User: The target is a tetratricopeptide repeat-containing protein from Marinilabiliaceae.

Target sequence: MRSLLSILLILIAAQTFAQKERKHIRSGNDQYNEGKFIESEIEYKKALDKLKEGKSSFEAEFNLGDAYFKQEKYEEAYNQFQSISREGLTKVQKSELWHNIGNTYITKKEIDKAIDAYKQALRNNPLDDETRYNLIAAMKMKEQQDQNKDQNQEQEQEQDKKDQEQEEQDKKDQKKKDQEQQKQDQNKEDQANKPEQQENQISKEAAERILNALDQDEQELQDEKRKIKGAPAKNIEKNW

Starting binder: DEEEDEEEDEEEDEEEDEEDEELNALQDKNLMLEVVLEILMDELEAISQSKDGDIKSYKEAIETAEKLIEAVFS

Computed backbone of the complex, before any changes:
Amino acid sequence: MRSLLSILLILIAAQTFAQKERKHIRSGNDQYNEGKFIESEIEYKKALDKLKEGKSSFEAEFNLGDAYFKQEKYEEAYNQFQSISREGLTKVQKSELWHNIGNTYITKKEIDKAIDAYKQALRNNPLDDETRYNLIAAMKMKEQQDQNKDQNQEQEQEQDKKDQEQEEQDKKDQKKKDQEQQKQDQNKEDQANKPEQQENQISKEAAERILNALDQDEQELQDEKRKIKGAPAKNIEKNW
Amino acid sequence: DEEEDEEEDEEEDEEEDEEDEELNALQDKNLMLEVVLEILMDELEAISQSKDGDIKSYKEAIETAEKLIEAVFS
């Protein structure tokens, strides 16, 4: 008699638990359908809290992920869908799960993983037009991504070629400046070797120094031109 | 004079839009046929490497591919 009463009490408690969990799922669904995604998230979490340890509810777990996704909480949606065990799911349930995992990969810009997820969804439900549409869209995104990568590599090669050409021109210009400096140094040495003209030569050297300082005057420019191509011309060659 | 040019440009634009839509639809079908082939080949390889592979498993893989092909052309 006591054992039967204990069994009855356990059965009543288990039935009460199941009713509370289903109540929260229905409430979450109603709020979700009304566009109240925050409230639906709360109700699905309450449903999951009413489950006994070791039990699961695909409906509550999956719909919680949808509520996150509709709120644009994409990382939470991803983590929620990834946490759902695939064991014991029907093919339709697996397909729905893989489809939504694919959608979360799209929001993470992981196009290859999205494509793989959509393929898994179609393996489980080959007649799912929405998944087929999303798979095609993802494959087109991948194609565009690959074309942009190829164009960026071509642009980098063109820029490297231009940089090499600029470096060669800079070396040529520096060699030209060095040759001009050597000629100026030679002229100064020849003038210094002339006898008895030291005062006159000092006056000419002062004038040349003033002219050279004006050519090299950074104070007007206020700033130093770069010998590296970095900034001598801000834009077009001229203005530097 | 520009009204005739504008009507000709509109008709050319509509024709190009129809041709682009047909080309996009053919490209989409080709992409999906490649996917169907990949799905079938991956499934067949998995079955051949599985110790539990049997005729039923191969038949199911082929049926999945057939359904995908049917959906592509529907």
């Amino acid at each position: 008699m006591r054992s039967l009463l204990s069994i009855l009490l356990i059965l009543i408690a288990a039935q009460t638990f199941a009713q509370k969990e289903r109540k929260h799922i229905r409430s979450g669904n109603d709020q979700y359908n009304e566009g109240k995604f925050i409230e639906s998230e709360i109700e699905y979490k309450k449903a999951l809290d009413k489950l006994k340890e070791g039990k699961s509810s695909f409906e509550a777990e999956f719909n919680l992920g949808d509520a996150y996704f509709k709120q644009e909480k994409y990382e939470e949606a991803y983590n929620q869908f990834q946490s759902i065990s695939r064991e014991g799911l029907t093919k339709v349930q697996k397909s729905e799960l893989w489809h939504n995992i694919g959608n979360t990969y799209i929001t993470k810009k992981e196009i290859d993983k999205a494509i793989d997820a959509y393929k898994q969804a179609l393996r489980n439900n080959p007649l799912d037009d929405e998944t087929r549409y999303n798979l095609i869209a993802a494959m087109k995104m991948k194609e565009q991504q690959d074309q942009n990568k190829d164009q960026n590599q071509e642009q980098e090669q063109e820029q490297d070629k231009k940089d090499q050409e600029q470096e060669e021109q800079d070396k040529k210009d520096q060699k030209k400046k060095d040759q001009e400096q050597q000629k100026q140094d030679q002229n100064k040495e020849d003038q210094a070797n002339k006898p008895e003209q030291q005062e006159n030569q000092i006056s000419k050297e002062a004038a040349e120094r003033i002219l050279n300082a004006l050519d090299q005057d950074e104070q007007e420019l206020q700033d130093e031109k770069r010998k590296i191509k970095g900034a001598p011309a801000k834009n077009i060659e001229k203005n530097w | 004079d520009e009204e005739e040019d504008e009507e000709e440009d509109e008709e050319e634009d509509e024709e190009e839009d129809e041709e682009d839509e047909e080309l996009n639809a053919l490209q989409d079908k080709n992409l999906m046929l490649e996917v169907v082939l990949e799905i079938l080949m991956d499934e067949l390889e998995a079955i051949s490497q599985s110790k539990d592979g049997d005729i039923k498993s191969y038949k199911e893989a082929i049926e999945t591919a057939e359904k995908l092909i049917e959906a592509v052309f529907s």

Advisor: Every structure and binding verdict here comes from prediction, not measurement.

User: What do the binder changes p.Ile39Glu and p.Val72Ser do?

Advisor: Ile39 rests against target Arg123; Val72 has no lasting contact. The mutant scores below the starting binder and is dropped. Glu39 forms salt bridges with target Lys119 and Arg123, but binder Glu43 loses its bridge to Arg123, so the two acids may compete.

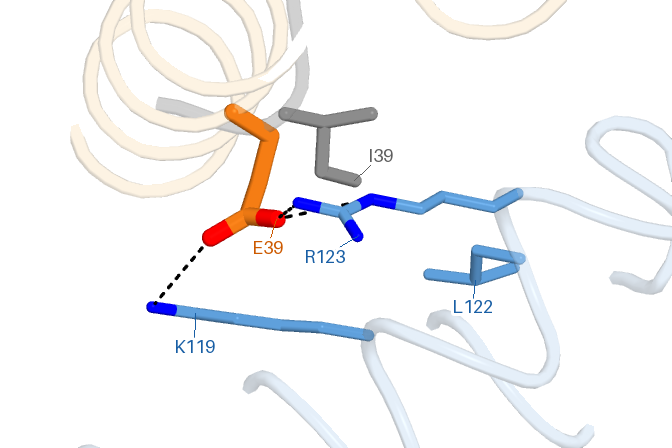
Binder change p.Ile39Glu, old side chain gray and new orange, with target Lys119, Leu122 and Arg123 in blue. Only one of the repeated predictions is pictured each time, with dashes for its possible hydrogen bonds; the text follows the consensus of the predictions, so the two can differ.

User: What about p.Glu11Phe with p.Ala71Gly?

Advisor: Glu11 lies outside the interface, and Ala71 grazes target Pro126, Leu127 and Arg132. Predicted binding is stronger, so both changes stay. The binder shifts, its Gly71 backbone hydrogen-bonding to target Arg132 and its Glu70 meeting target Leu127. Losing the methyl group may let the second helix approach, though neither change is tested alone.

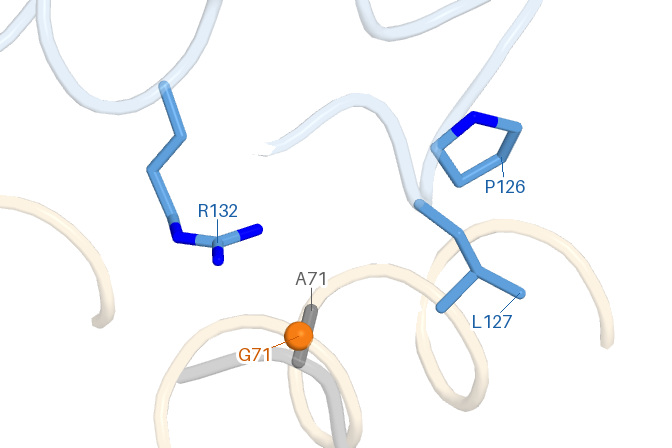
Binder change p.Ala71Gly beside target Pro126, Leu127 and Arg132.

User: And p.Glu3Asp, p.Asp28Asn, p.Val35Ala and p.Leu68Ala?

Advisor: On the target, Asp28 touches Ile136 and pairs with Lys140, Val35 meets Lys119, Leu135 and Met139, and Leu68 covers Leu122 and Pro126. Glu3 has no partner. This mutant is inferior by the score to the best design so far. Both alanines reach less of the target, and the binder moves, losing its Gly71 hydrogen bond. Reduced hydrophobic contact is a plausible cause.

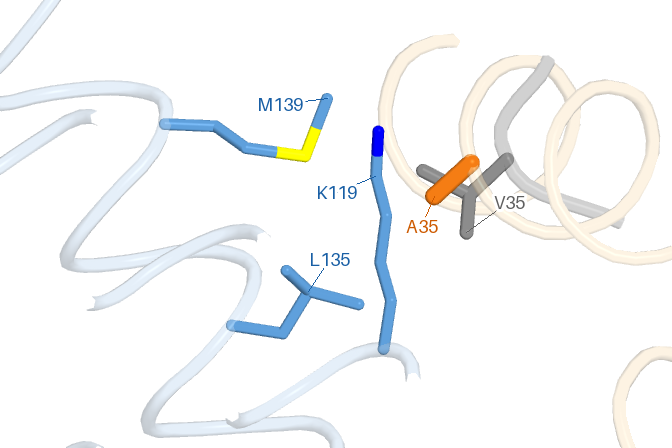
Binder change p.Val35Ala with target Lys119, Leu135 and Met139.

User: How do p.Leu68Gln and p.Glu70His fare?

Advisor: Leu68 sits against target Leu122 and Pro126, and Glu70 against target Leu127. The mutant is predicted to bind more weakly. Gln68 hydrogen-bonds to the backbone of target Leu122, while His70 only brushes Leu127. That nonpolar patch probably suits leucine better than an amide.

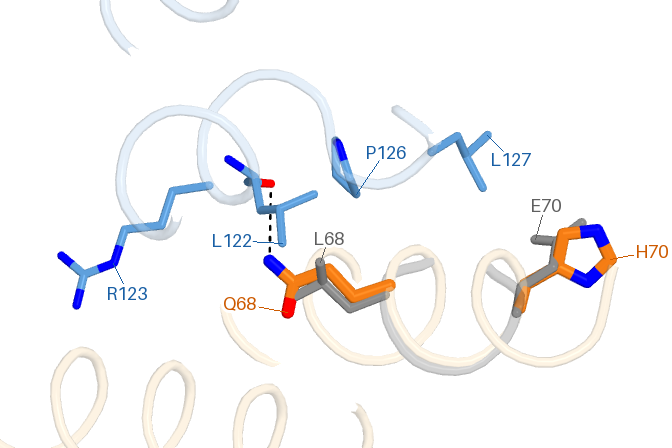
Binder changes p.Leu68Gln and p.Glu70His with target Leu122, Arg123, Pro126 and Leu127.

User: What about p.Leu31Lys, p.Glu38Asp, p.Gly71Tyr and p.Ser74Val?

Advisor: On the target, Leu31 grazes Met139, Glu38 pairs with Lys119, Gly71 bonds to Arg132, and Ser74 skims Asp129 and Arg132. By the model, this mutant is less likely to bind. Lys31 gains a salt bridge to target Glu143, but the binder shifts and loses the backbone bond at position 71. Tyrosine may be too bulky there.

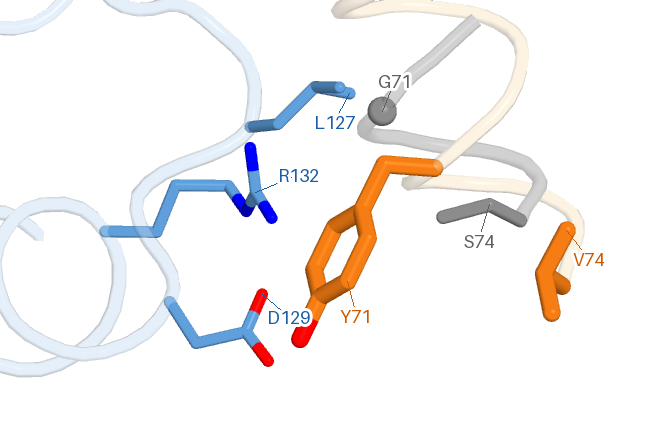
Binder changes p.Gly71Tyr and p.Ser74Val near target Leu127, Asp129 and Arg132.

User: And p.Leu31Met with p.Glu43Asp?

Advisor: Leu31 hardly reaches target Met139, and Glu43 forms a salt bridge with target Arg123. The mutant scores above the best design so far and replaces it. Met31 settles against target Ile136 and Met139, while Asp43 keeps the bridge. Flexible methionine may fit this hydrophobic surface better, although the shorter acid could also contribute.

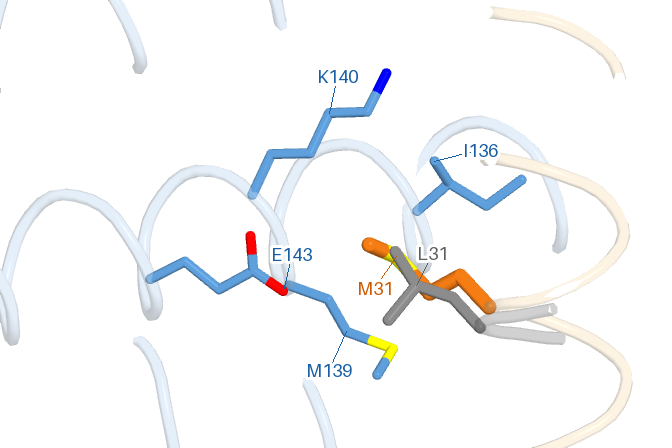
Binder change p.Leu31Met with target Ile136, Met139, Lys140 and Glu143.

User: What happens with p.Asp28Thr, p.Val35Phe, p.Asp42Glu and p.Leu68His?

Advisor: On the target, Asp28 contacts Ile136 and Lys140, Val35 meets Lys119 and Met139, Asp42 grazes Arg123, and Leu68 covers Leu122 and Pro126. Predicted binding is far weaker. The binder repositions, with Phe35 against target Lys119, Leu122 and Leu135. Glu42 gains a salt bridge, but those to target Lys119 and Lys140 disappear. The new rings may force a poorer fit.

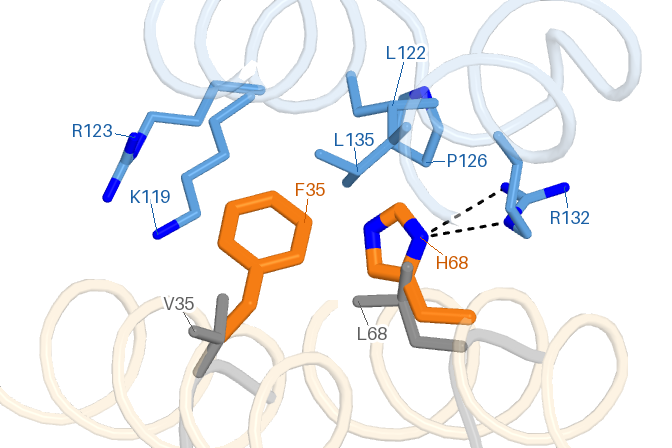
Binder changes p.Val35Phe and p.Leu68His, old binder overlaid on the new pose, with target Lys119, Leu122, Pro126, Arg132 and Leu135.

User: What about p.Glu10Gly and p.Asp28Asn?

Advisor: Glu10 has no target partner; Asp28 touches target Ile136 and pairs with Lys140. The mutant scores about the same and is not kept. Binder Asn28 and Asn24 both hydrogen-bond to target Lys140, perhaps compensating for the lost salt bridge.

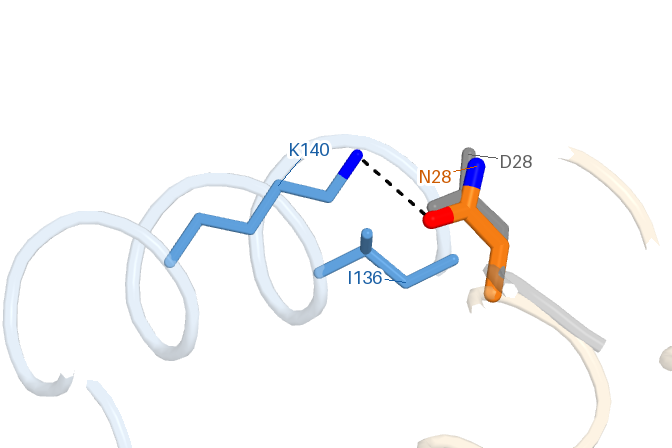
Binder change p.Asp28Asn beside target Ile136 and Lys140.

User: And p.Met32Phe with p.Ile39Leu?

Advisor: Met32 nestles among target Arg132, Leu135 and Ile136, and Ile39 lies against target Lys119 and Arg123. This pair scores below the best design so far. Phe32 trades target Ile136 for Leu122, while Leu39 keeps its neighbors and adds a backbone hydrogen bond to target Arg123. The rigid ring may fit less well, but its effect is not isolated.

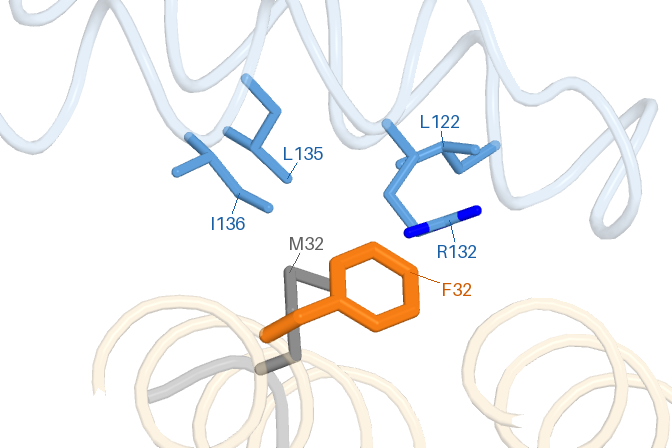
Binder change p.Met32Phe among target Leu122, Arg132, Leu135 and Ile136.

User: How about p.Val35Ala, p.Ile39Thr, p.Leu68Ala and p.Glu70Lys?

Advisor: On the target, Val35 touches Lys119 and Met139, Ile39 meets Lys119 and Arg123, Leu68 covers Leu122 and Pro126, and Glu70 reaches Leu127. The model makes this mutant far less likely to bind. The new residues lose touch with target Lys119, Leu122 and Leu127. Shrinking several nonpolar side chains together probably leaves too little buried surface.

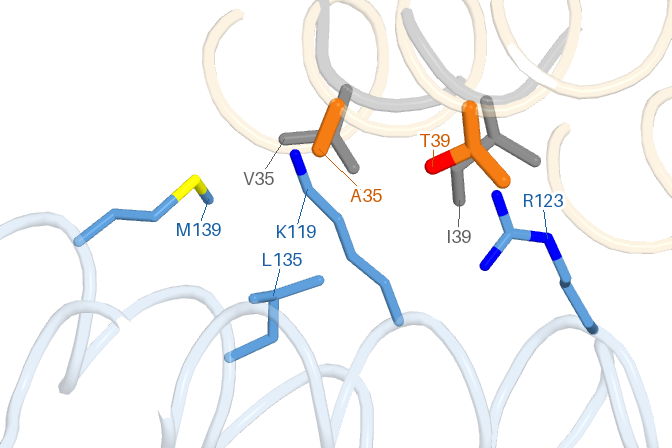
Binder changes p.Val35Ala and p.Ile39Thr with target Lys119, Arg123, Leu135 and Met139.

User: What do p.Glu10Gly and p.Asp20Glu do?

Advisor: Neither old residue has a lasting target contact. Predicted binding is essentially unchanged, and neither change stays. The replacements also find no partner, which likely explains it.

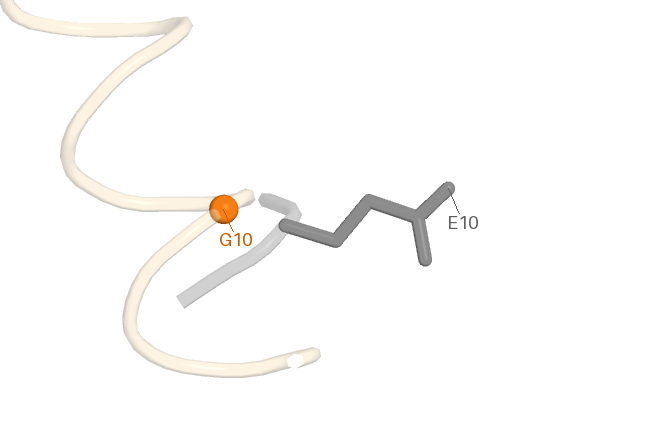
Binder change p.Glu10Gly, with no target residue near enough to draw.

User: And p.Glu10Gly, p.Val35Ala, p.Ile39Met and p.Lys56Glu?

Advisor: Val35 touches target Lys119 and Met139, and Ile39 touches target Lys119 and Arg123; Glu10 and Lys56 are outside the interface. The mutant is predicted to bind more tightly and becomes the best design so far. Ala35 retains only target Met139, Met39 keeps both neighbors, and binder Asp43 now also leans against target Arg123. Methionine may suit the long hydrocarbon stems of lysine and arginine, but the contacts do not clearly explain the gain. Alanine at 35 is evidently tolerated here; both earlier mutants carrying it also lack Leu68.

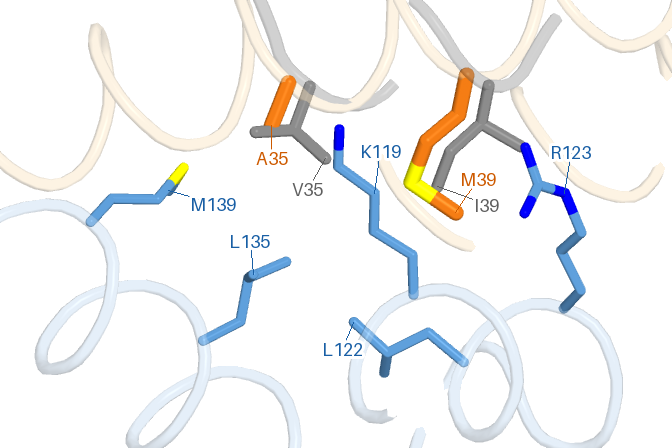
Binder changes p.Ile39Met and p.Val35Ala with target Lys119, Leu122, Arg123, Leu135 and Met139.

User: What about p.Asp43Val with p.Gly71Lys?

Advisor: Asp43 pairs with target Arg123, and the Gly71 backbone bonds to target Arg132. The mutant scores far below the best design so far. Both interactions vanish, and Lys71 places a positive charge beside target Arg132. Lost attraction and added repulsion probably combine.

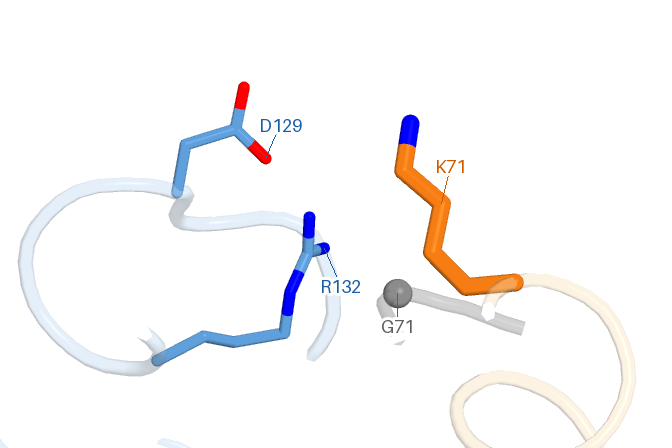
Binder change p.Gly71Lys, old binder overlaid on the new pose, with target Asp129 and Arg132.

User: How do p.Glu8Asp and p.Asp42Glu fare?

Advisor: Glu8 has no partner, and Asp42 only brushes target Arg123. The score is roughly level, so neither is adopted. Glu42 forms salt bridges with target Lys119 and Arg123, which may add little because both already pair with binder acids.

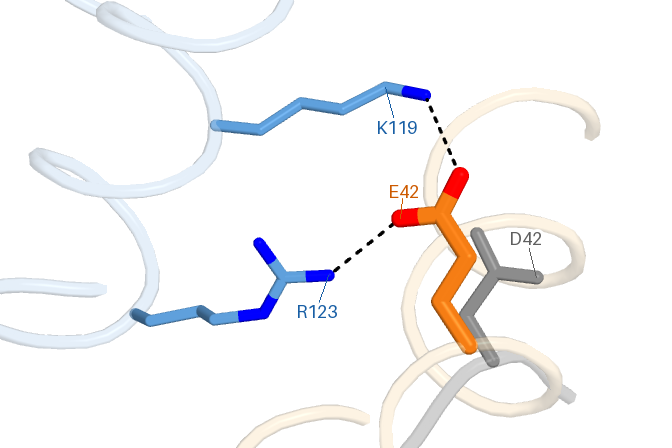
Binder change p.Asp42Glu beside target Lys119 and Arg123.

User: And p.Asp28Asn with p.Val36Ile?

Advisor: Asp28 touches target Ile136 and pairs with Lys140; Val36 makes no persistent contact. Predicted binding is about equal, leaving the best design so far in place. Binder Asn28 and Asn24 again hydrogen-bond to target Lys140, suggesting that position 28 need not be charged.

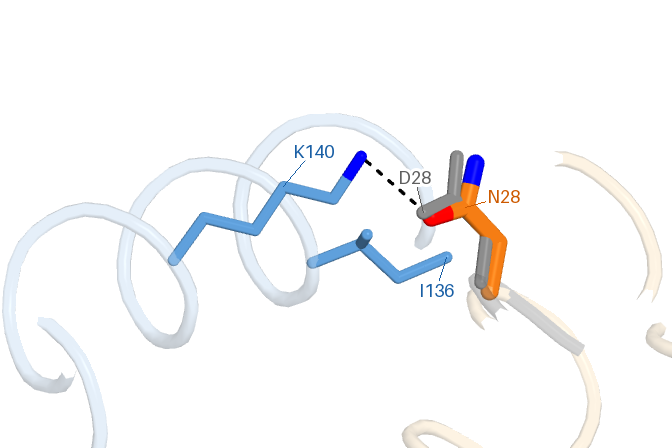
Binder change p.Asp28Asn with target Ile136 and Lys140.

User: Which design is best overall, and what does this target want?

Advisor: The best design is: DEEEDEEEDGFEDEEEDEEDEELNALQDKNMMLEAVLEMLMDDLEAISQSKDGDIESYKEAIETAEKLIEGVFS

It carries p.Glu10Gly, p.Glu11Phe, p.Leu31Met, p.Val35Ala, p.Ile39Met, p.Glu43Asp, p.Lys56Glu and p.Ala71Gly. It scores far above the start, with a confidently predicted interface.

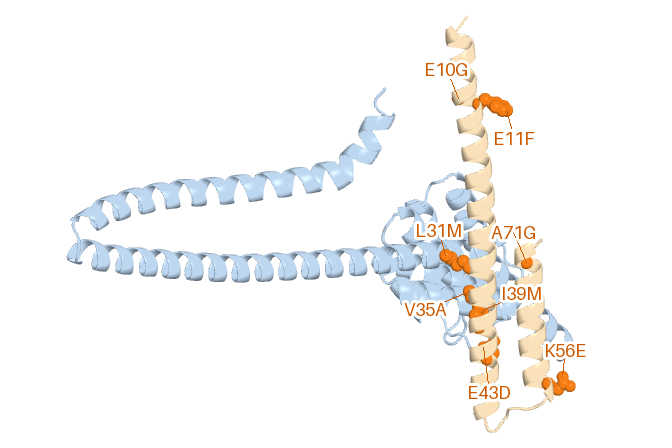
The final complex, target pale blue and binder pale orange, with side chains that differ from the start as orange spheres.

The predictions favor a flexible hydrophobic center, though every mutant combines changes, so individual preferences are inferred. On the binder's first helix, Met31, Met32 and a small residue at 35 cover target Leu135, Ile136 and Met139, while Met39 lies along target Lys119 and Arg123. Acids at binder positions 38 and 43 pair with those same basic residues, and aspartate or asparagine at 28 serves target Lys140.

On the second helix, they favor Leu68 against target Leu122 and Pro126, Lys67 and Glu70 against target Pro126 and Leu127 respectively, and Gly71 offering its backbone to target Arg132.

They disfavor aromatic rings at binder positions 32 and 35, small or polar replacements for Leu68, bulk or positive charge at 71, and losing the acid at 43. Extra salt bridges to already paired target residues bring no predicted gain.